# Fitting a minibinder to ribosomal RNA small subunit methyltransferase G

A phenylalanine projects from a strand of the target, Chryseobacterium ribosomal RNA small subunit methyltransferase G, in a site that mixes nonpolar side chains with polar and charged ones. The binder is a 78-residue minibinder. Every structure and every effect on binding described here is computed, not measured.

Target sequence: MATFQTQQADNTFLYLKVIVRANSLLYSRTFITIYPGAVIITQSSPQASNGSIPPDKYSWYKLGRTANFVGKQLNIDTLLSHTENIEVTCSLVEDDDINTPFINHSNYHLNDIVNKIARLSIDII

Starting binder: DILTLDAVKKLVKNMSTSDRIDFLAILLLIYVEKVLPDEDDDENKEYEFEFKGKTYTITKKVLKEAIAYMDKKYVLNQ

Modelled complex:
């Protein structure tokens, strides 16, 4: 069970960064769902990672005001065209855009891969 | 029977969000793994898949239309 403890929910925005590390050509696409609420959020699909520089593929999502997510579950589903030698991680960041260091962040691994989808659920507290 | 676009629309309308993601993922994988590398231009070429214990058949044409429909209807791009 993954959790994210907010620190200043009324004064910050919540960001998600998803990082797909691969050593070969890969198609990937991330779906983000907020539960309850059933909203699917995805960024414009970047091109599949195919050995360009830099080799890692990442996507940055501004989710919205942190207070809107307290008490909800963030579901991250990353579709992968293959799973060999693939690492999927993400960072959840609470930031007020005023202070130089991030106010609050946590890093996670998406280790639950079934049917070429790497999944993680994060309870926002 | 072979799925039409209308059959896909009706099927996915009744799905949960999780089921819609799973269904779209299957279609995307067929497209990326089987359709894109194939030299055959036959839009009526058929592909089989399983979803929740049922077997479906879909043509290349309808597969592309279904992906586009689901992206437009159910997926918010940012």
């Amino acid at each position: 069970m993954a959790t994210f403890q907010t620190q200043q929910a009324d004064n910050t925005f919540l960001y998600l960064k998803v990082i797909v590390r691969a050593n070969s050509l890969l198609y990937s696409r991330t779906f983000i769902t907020i539960y309850p609420g059933a909203v699917i959020i995805t960024q414009s699909s970047p091109q599949a990672s195919n050995g360009s520089i830099p080799p890692d593929k990442y996507s940055w999502y501004k989710l919205g005001r942190t207070a809107n997510f307290v008490g909800k579950q963030l579901n991250i589903d990353t579709l992968l065209s293959h799973t060999e030698n693939i690492e999927v991680t993400c960072s959840l960041v609470e930031d007020d855009d005023i202070n130089t260091p991030f106010i609050n962040h946590s890093n996670y691994h998406l280790n639950d891969i079934v049917n070429k989808i790497a999944r993680l659920s994060i309870d926002i507290i | 029977d072979i799925l039409t676009l209308d059959a896909v629309k009706k099927l996915v309308k009744n799905m949960s969000t999780s089921d819609r993601i799973d269904f779209l993922a299957i279609l995307l994988l067929i497209y990326v793994e089987k359709v894109l590398p194939d030299e055959d231009d036959d839009e009526n070429k058929e592909y089989e898949f399983e979803f929740k214990g049922k077997t479906y058949t879909i043509t290349k044409k309808v597969l592309k239309e279904a992906i586009a429909y689901m992206d437009k209807k159910y997926v918010l791009n940012q």

At the start, the binder's helix 2 lies across target F31, L79 and I117, and its final loop runs beside target I40 to T42. Binder D22, E33 and D71 form salt bridges with target R119, K116 and R29, respectively. Each mutant is made from the current lead, the best design so far. All replacements are in the binder, as is any residue not marked as the target's.

## 1. Positions 25 and 71

Problem: Say whether A to S at position 25, with D to E at position 71, hurts or helps predicted binding.

Solution: It helps in the model, and this mutant becomes the current lead. On helix 2, A25 touches target L79 and I117, while the more polar serine keeps only the leucine contact. On helix 3, the longer E71 preserves the salt bridge to target R29. Elsewhere, L29 gains target S81 and V75 gains target I40. The binder may be settling more snugly, but neither replacement can be credited alone.

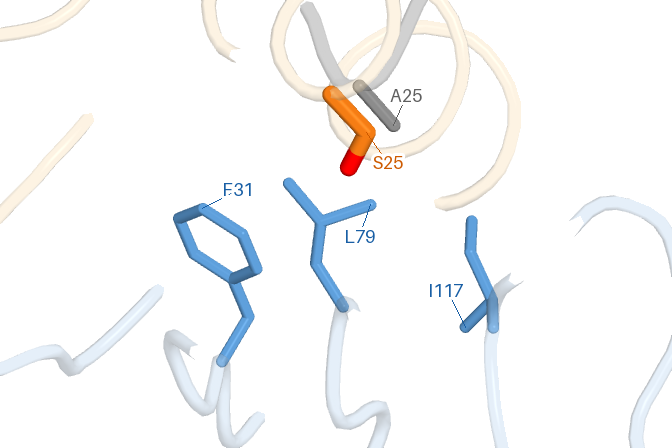
A to S at position 25, with the old side chain gray, the new one orange, and target F31, L79 and I117 blue. In every panel, a dashed line is a polar contact in that particular model; a bond that most other predictions lack is treated as absent in the text.

## 2. Positions 22 and 24

Problem: D to Y at position 22 and L to Q at position 24: good idea or bad idea?

Solution: Bad idea; predicted binding drops sharply, and the lead stays. In the lead's helix 2, D22 pairs with target R119 and L24 rests on target F31. The mutant cannot be placed reliably, so its contacts are unknown. Removing a charge pair while putting a polar amide beside an aromatic ring is a plausible cause.

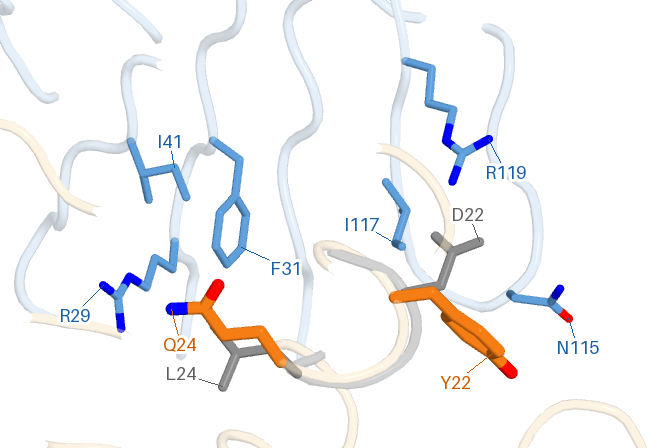
D to Y at position 22 and L to Q at position 24, with target F31, I117 and R119.

## 3. Positions 22 and 33

Problem: Briefly, what do D to W at position 22 and E to N at position 33 do to predicted binding?

Solution: They impair it in the model and are dropped. Tryptophan lies against target N115, I117 and R119 but cannot form the aspartate's salt bridge. Position 33, also on helix 2, only grazes target S81 and K116 with either side chain. L29 loses target S81, Q78 loses target I41, and L76 loses its backbone hydrogen bond to target I40, suggesting that the bulky ring may shift the binder.

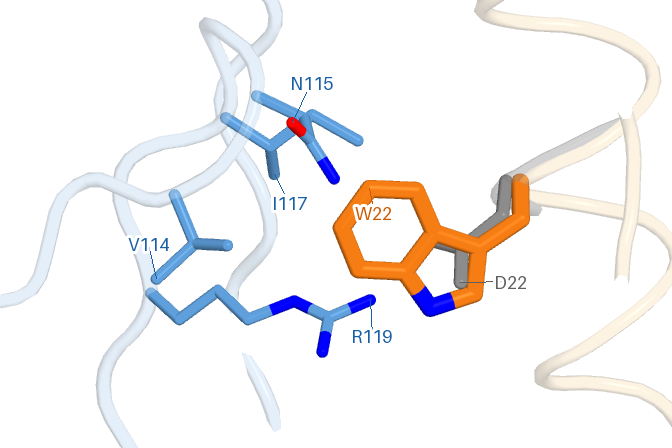
D to W at position 22, with target N115, I117 and R119.

## 4. Positions 28 and 29

Problem: Does L to M at position 28, with L to Q at position 29, enhance predicted binding?

Solution: No, it greatly reduces predicted binding, so both leucines stay. These helix 2 residues share target L79, and L29 also meets target S81 and K116. No dependable arrangement emerges for the mutant. Polar glutamine probably covers the target leucine poorly, though the flexible methionine may contribute too.

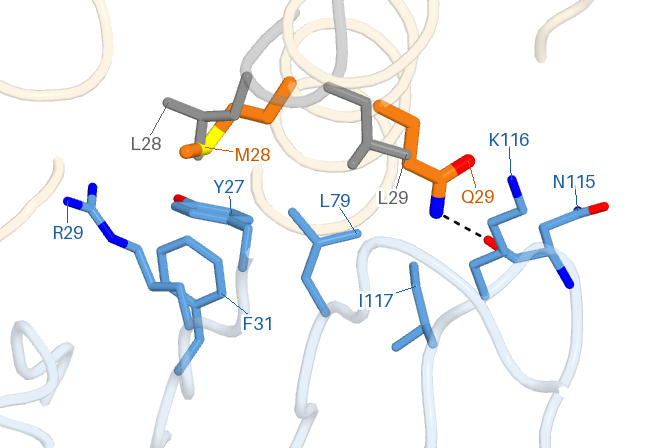
L to M at position 28 and L to Q at position 29, with target F31, L79 and K116.

## 5. Positions 17 and 33

Problem: In the computational model, do T to D at position 17 and E to S at position 33 tighten or loosen the complex?

Solution: They loosen the modelled complex greatly and are discarded. T17, on helix 2, sits against target T33 and I40, whereas aspartate merely brushes target V39. S33 gives up the glutamate's faint contacts. I21 also loses target D77, and Q78 loses target Y61 and a hydrogen bond to the target K62 backbone. A charge beside the nonpolar target I40 may be costly, although its effect is not isolated.

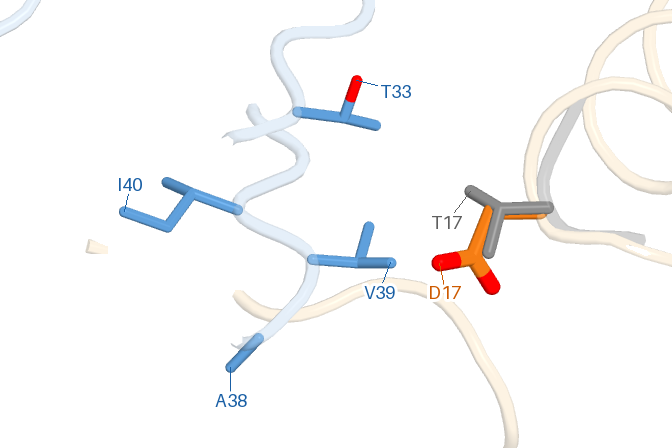
T to D at position 17, with target T33, A38, V39 and I40.

## 6. Positions 17 and 76

Problem: Say whether T to A at position 17, with L to I at position 76, hurts or helps predicted binding.

Solution: It is predicted to help, and both replacements join the lead. Alanine keeps target I40 and exchanges target T33 for target A38. In the final loop, I76 retains the backbone hydrogen bonds to target I40 and T42 and adds contact with target V39. A methyl group may suit the nonpolar spot, and branched isoleucine favors an extended backbone, so either could supply the gain.

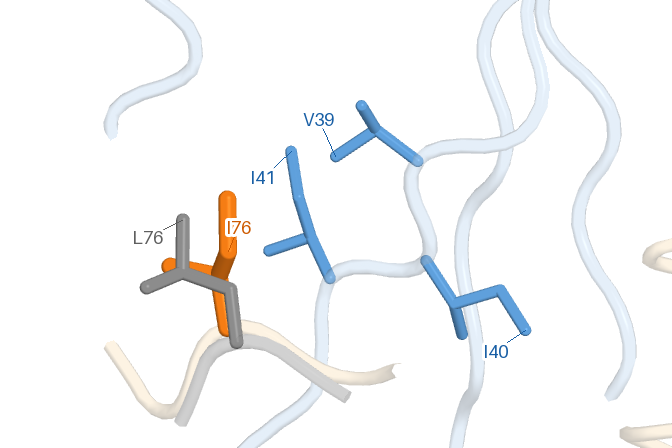
L to I at position 76, with target V39, I40 and I41.

## 7. Positions 33 and 71

Problem: E to R at position 33 and E to L at position 71: good idea or bad idea?

Solution: Bad idea; computed binding falls steeply, and the glutamates remain. In the current lead, E33 forms a salt bridge with target K116, as E71 does with target R29. The mutant's placement is uncertain, but neither new side chain can pair with a positive charge, and arginine may repel the target lysine.

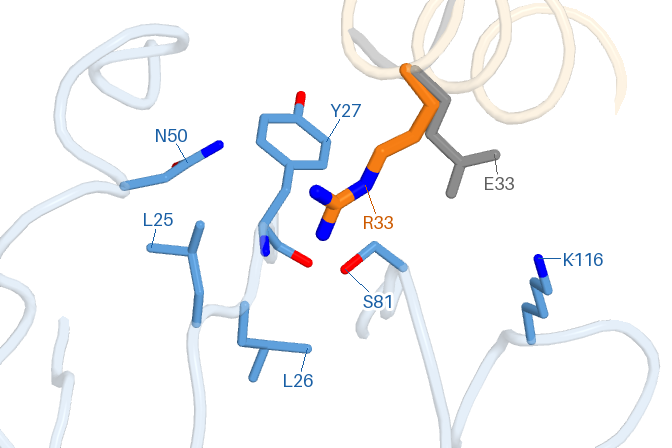
E to R at position 33, overlaid on the lead's pose, with target Y27, S81 and K116.

## 8. Position 21

Problem: Briefly, what does I to V at position 21 do to predicted binding?

Solution: It improves predicted binding, giving a new lead. Valine is one carbon smaller, yet from helix 2 it touches the same target residues, F31, I40 and D77. L28 gains target F31, while I76 loses target V39. The gain belongs to this single replacement, perhaps because less bulk lets the helix settle around the target's ring.

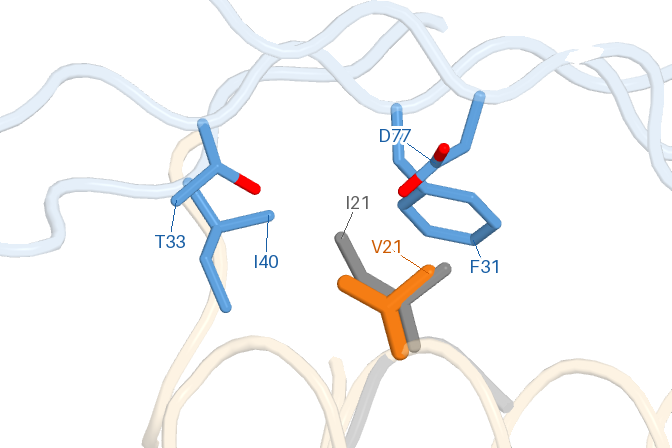
I to V at position 21, with target F31, T33, I40 and D77.

## 9. Position 18

Problem: Does S to R at position 18 enhance predicted binding?

Solution: No, predicted binding is essentially unaltered, and serine stays. S18, on helix 2, hardly reaches target Y35. Arginine makes hydrogen bonds to target N75 and S121 and a salt bridge to target D77, while A17 gains target T33. However, the new positive charge also approaches target R119. Repulsion and the cost of ordering a long side chain may cancel the gains.

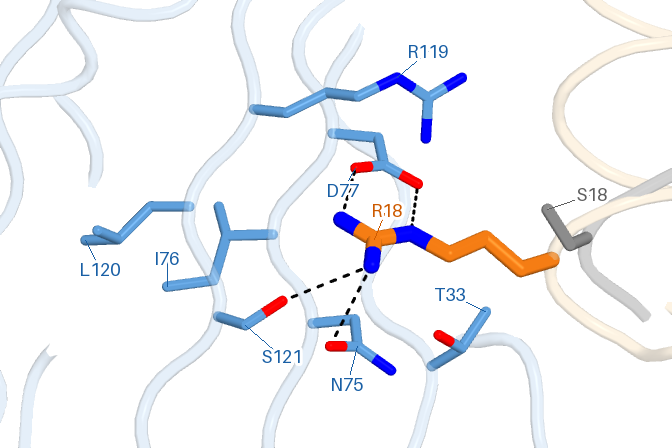
S to R at position 18, with target N75, D77, R119 and S121.

## 10. Position 60

Problem: In the computational model, does K to R at position 60 tighten or loosen the complex?

Solution: Neither; the modelled complex is about as tight, and the lead stands. This helix 3 position keeps its positive charge and makes no lasting contact with the target in either form.

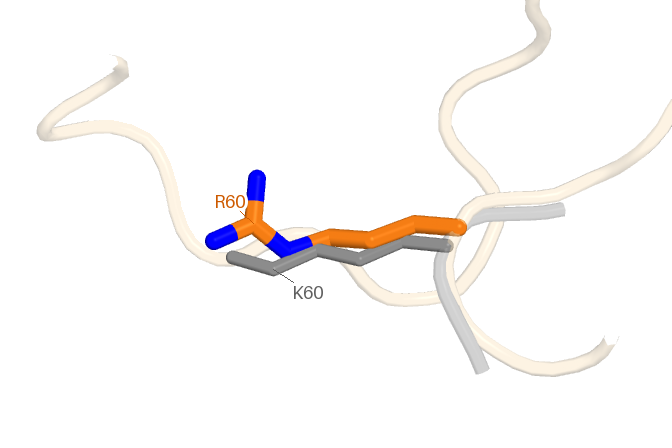
K to R at position 60, with no target residue near enough to draw.

## 11. Positions 24 and 71

Problem: Say whether L to K at position 24, with E to K at position 71, hurts or helps predicted binding.

Solution: It hurts predicted binding severely, and neither lysine is kept. The lead sets L24 against target F31 and pairs E71 with target R29, while the mutant finds no convincing position. The likely difficulties are a charge beside the nonpolar ring and a like charge facing the arginine, in unknown proportions.

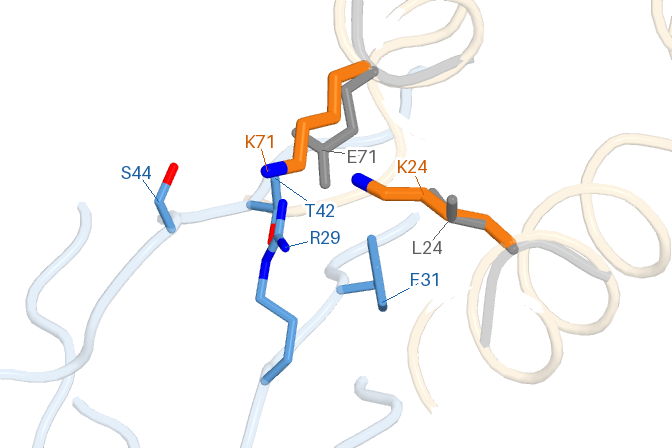
L to K at position 24 and E to K at position 71, overlaid on the lead's pose, with target R29 and F31.

## 12. Positions 76 and 77

Problem: I to V at position 76 and N to L at position 77: good idea or bad idea?

Solution: Bad idea; expected binding drops, so the loop stays as it is. V76 preserves the backbone bonds to target I40 and T42 and the contact with target I41. L77 trades the asparagine's hydrogen bond to target S44 for packing against target T42, Q43 and S44, a polar stretch that may suit leucine poorly. D22 also comes near the like charge of target D77, another possible cost.

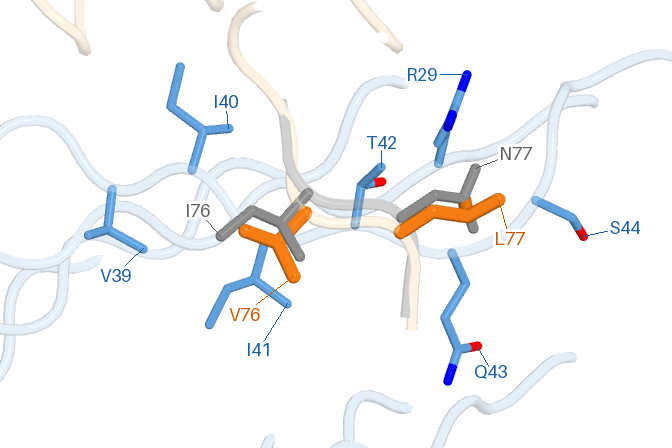
I to V at position 76 and N to L at position 77, with target I40, I41, T42 and S44.

## 13. Positions 22 and 26

Problem: Briefly, what do D to T at position 22 and I to Y at position 26 do to predicted binding?

Solution: They have no clear computed effect and are not adopted. Threonine replaces the salt bridge to target R119 with a hydrogen bond and touches target I117, as S25 now does. On the same helix, Y26 reaches target N115, where I26 has no stable partner. Together these contacts may compensate for the lost charge pair.

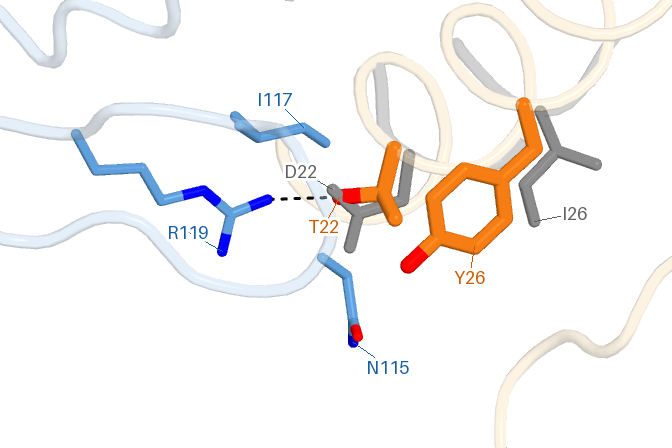
D to T at position 22 and I to Y at position 26, with target N115, I117 and R119.

## 14. Position 36

Problem: Does L to E at position 36 enhance predicted binding?

Solution: No, predicted binding holds steady, and the lead is retained. Neither side chain at this loop position engages the target consistently, which probably explains why the added charge matters little.

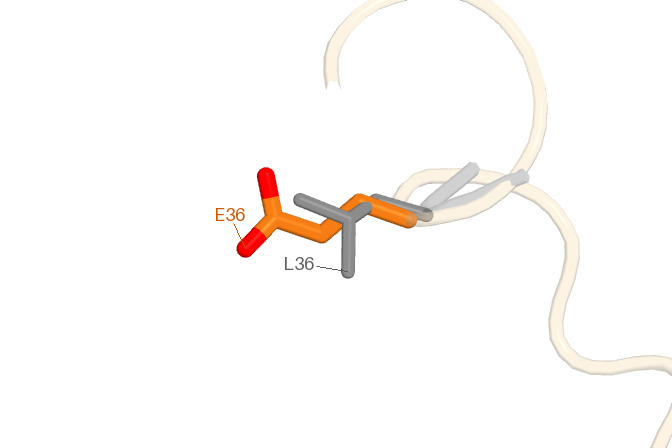
L to E at position 36, with no target residue within drawing range.

## 15. Position 28

Problem: In the computational model, does L to I at position 28 tighten or loosen the complex?

Solution: Neither; modelled binding is about the same, and leucine stays. Isoleucine keeps target L79 and swaps target F31 for target Y27. One aromatic neighbour appears to substitute for the other.

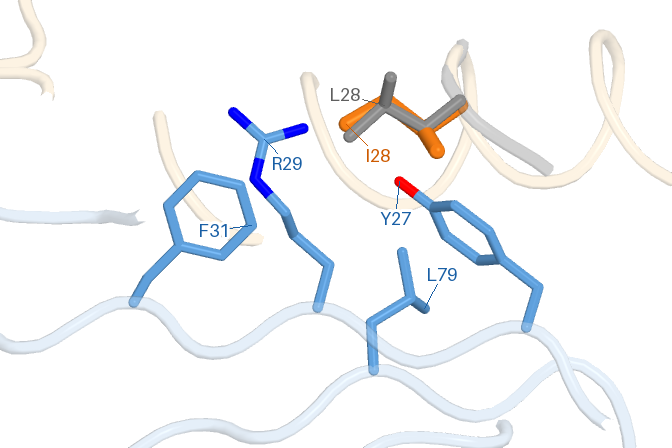
L to I at position 28, with target Y27, F31 and L79.

## 16. Position 32

Problem: Say whether V to F at position 32 hurts or helps predicted binding.

Solution: It is predicted to hurt, so valine remains. Both side chains lean on target Y27 from helix 2, and the contacts do not explain the loss. The larger ring may simply fit less comfortably.

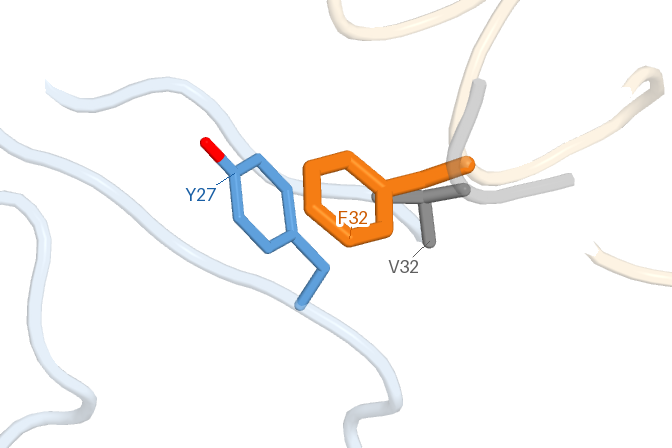
V to F at position 32, with target Y27.

## 17. Positions 17 and 75

Problem: A to V at position 17 and V to R at position 75: good idea or bad idea?

Solution: Bad idea; predicted binding drops far below that of the lead, which is kept. Position 17 moves from target A38 and I40 to target T33 and V39. In the loop, V75 rests on target I40 and T42, but arginine only skims target I41. I76 loses its backbone bonds to target I40 and T42, and L28 loses target F31. Added bulk at either position, or the new charge, may pry the loop away.

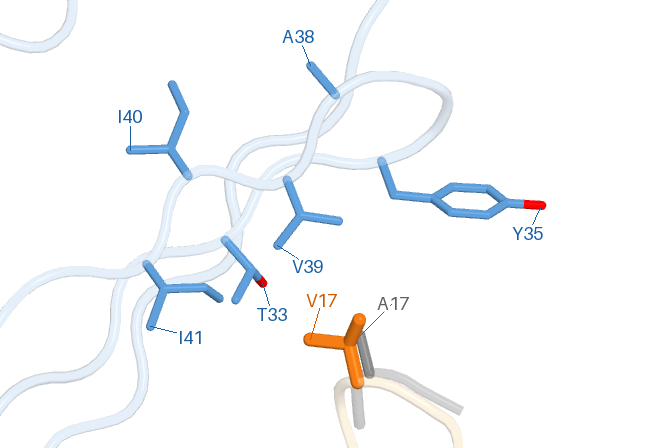
A to V at position 17, with target T33, A38, V39 and I40.

## The resulting design

The best design is mutant 8, predicted to bind far better than the start. It carries T to A at position 17, I to V at position 21, A to S at position 25, D to E at position 71 and L to I at position 76.

Final binder: DILTLDAVKKLVKNMSASDRVDFLSILLLIYVEKVLPDEDDDENKEYEFEFKGKTYTITKKVLKEAIAYMEKKYVINQ

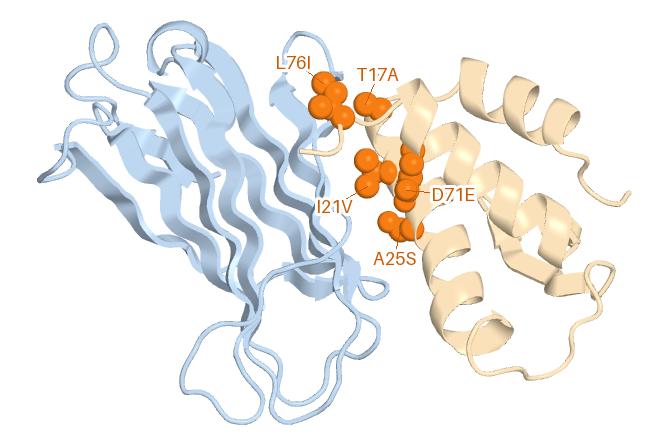
The whole final complex, with the target pale blue, the binder pale orange, and side chains that differ from the start as orange spheres.

## What this target wants

The predictions favor a helix that covers target F31, L79 and Y27 with aliphatic side chains: valine at binder positions 21 and 32, leucine at 24 and 29, and leucine or isoleucine at 28. Small residues, A17 and S25, complete that face.

Around it, they favor acidic D22, E33 and E71 facing target R119, K116 and R29, although T22 is tolerated alongside Y26. In the preferred loop, I76 and Q78 make backbone hydrogen bonds along target I40 to T42, supported by nonpolar V75 and by N77, which bonds to target S44.

The predictions disfavor phenylalanine at binder position 32. Less certainly, because the replacements come in pairs, they argue against aromatics at 22, polar or charged residues at 24 and 29, aspartate or valine at 17, positive charge at 33, 71 or 75, and leucine at 77. Extra contacts alone, as with arginine at 18, do not ensure tighter predicted binding.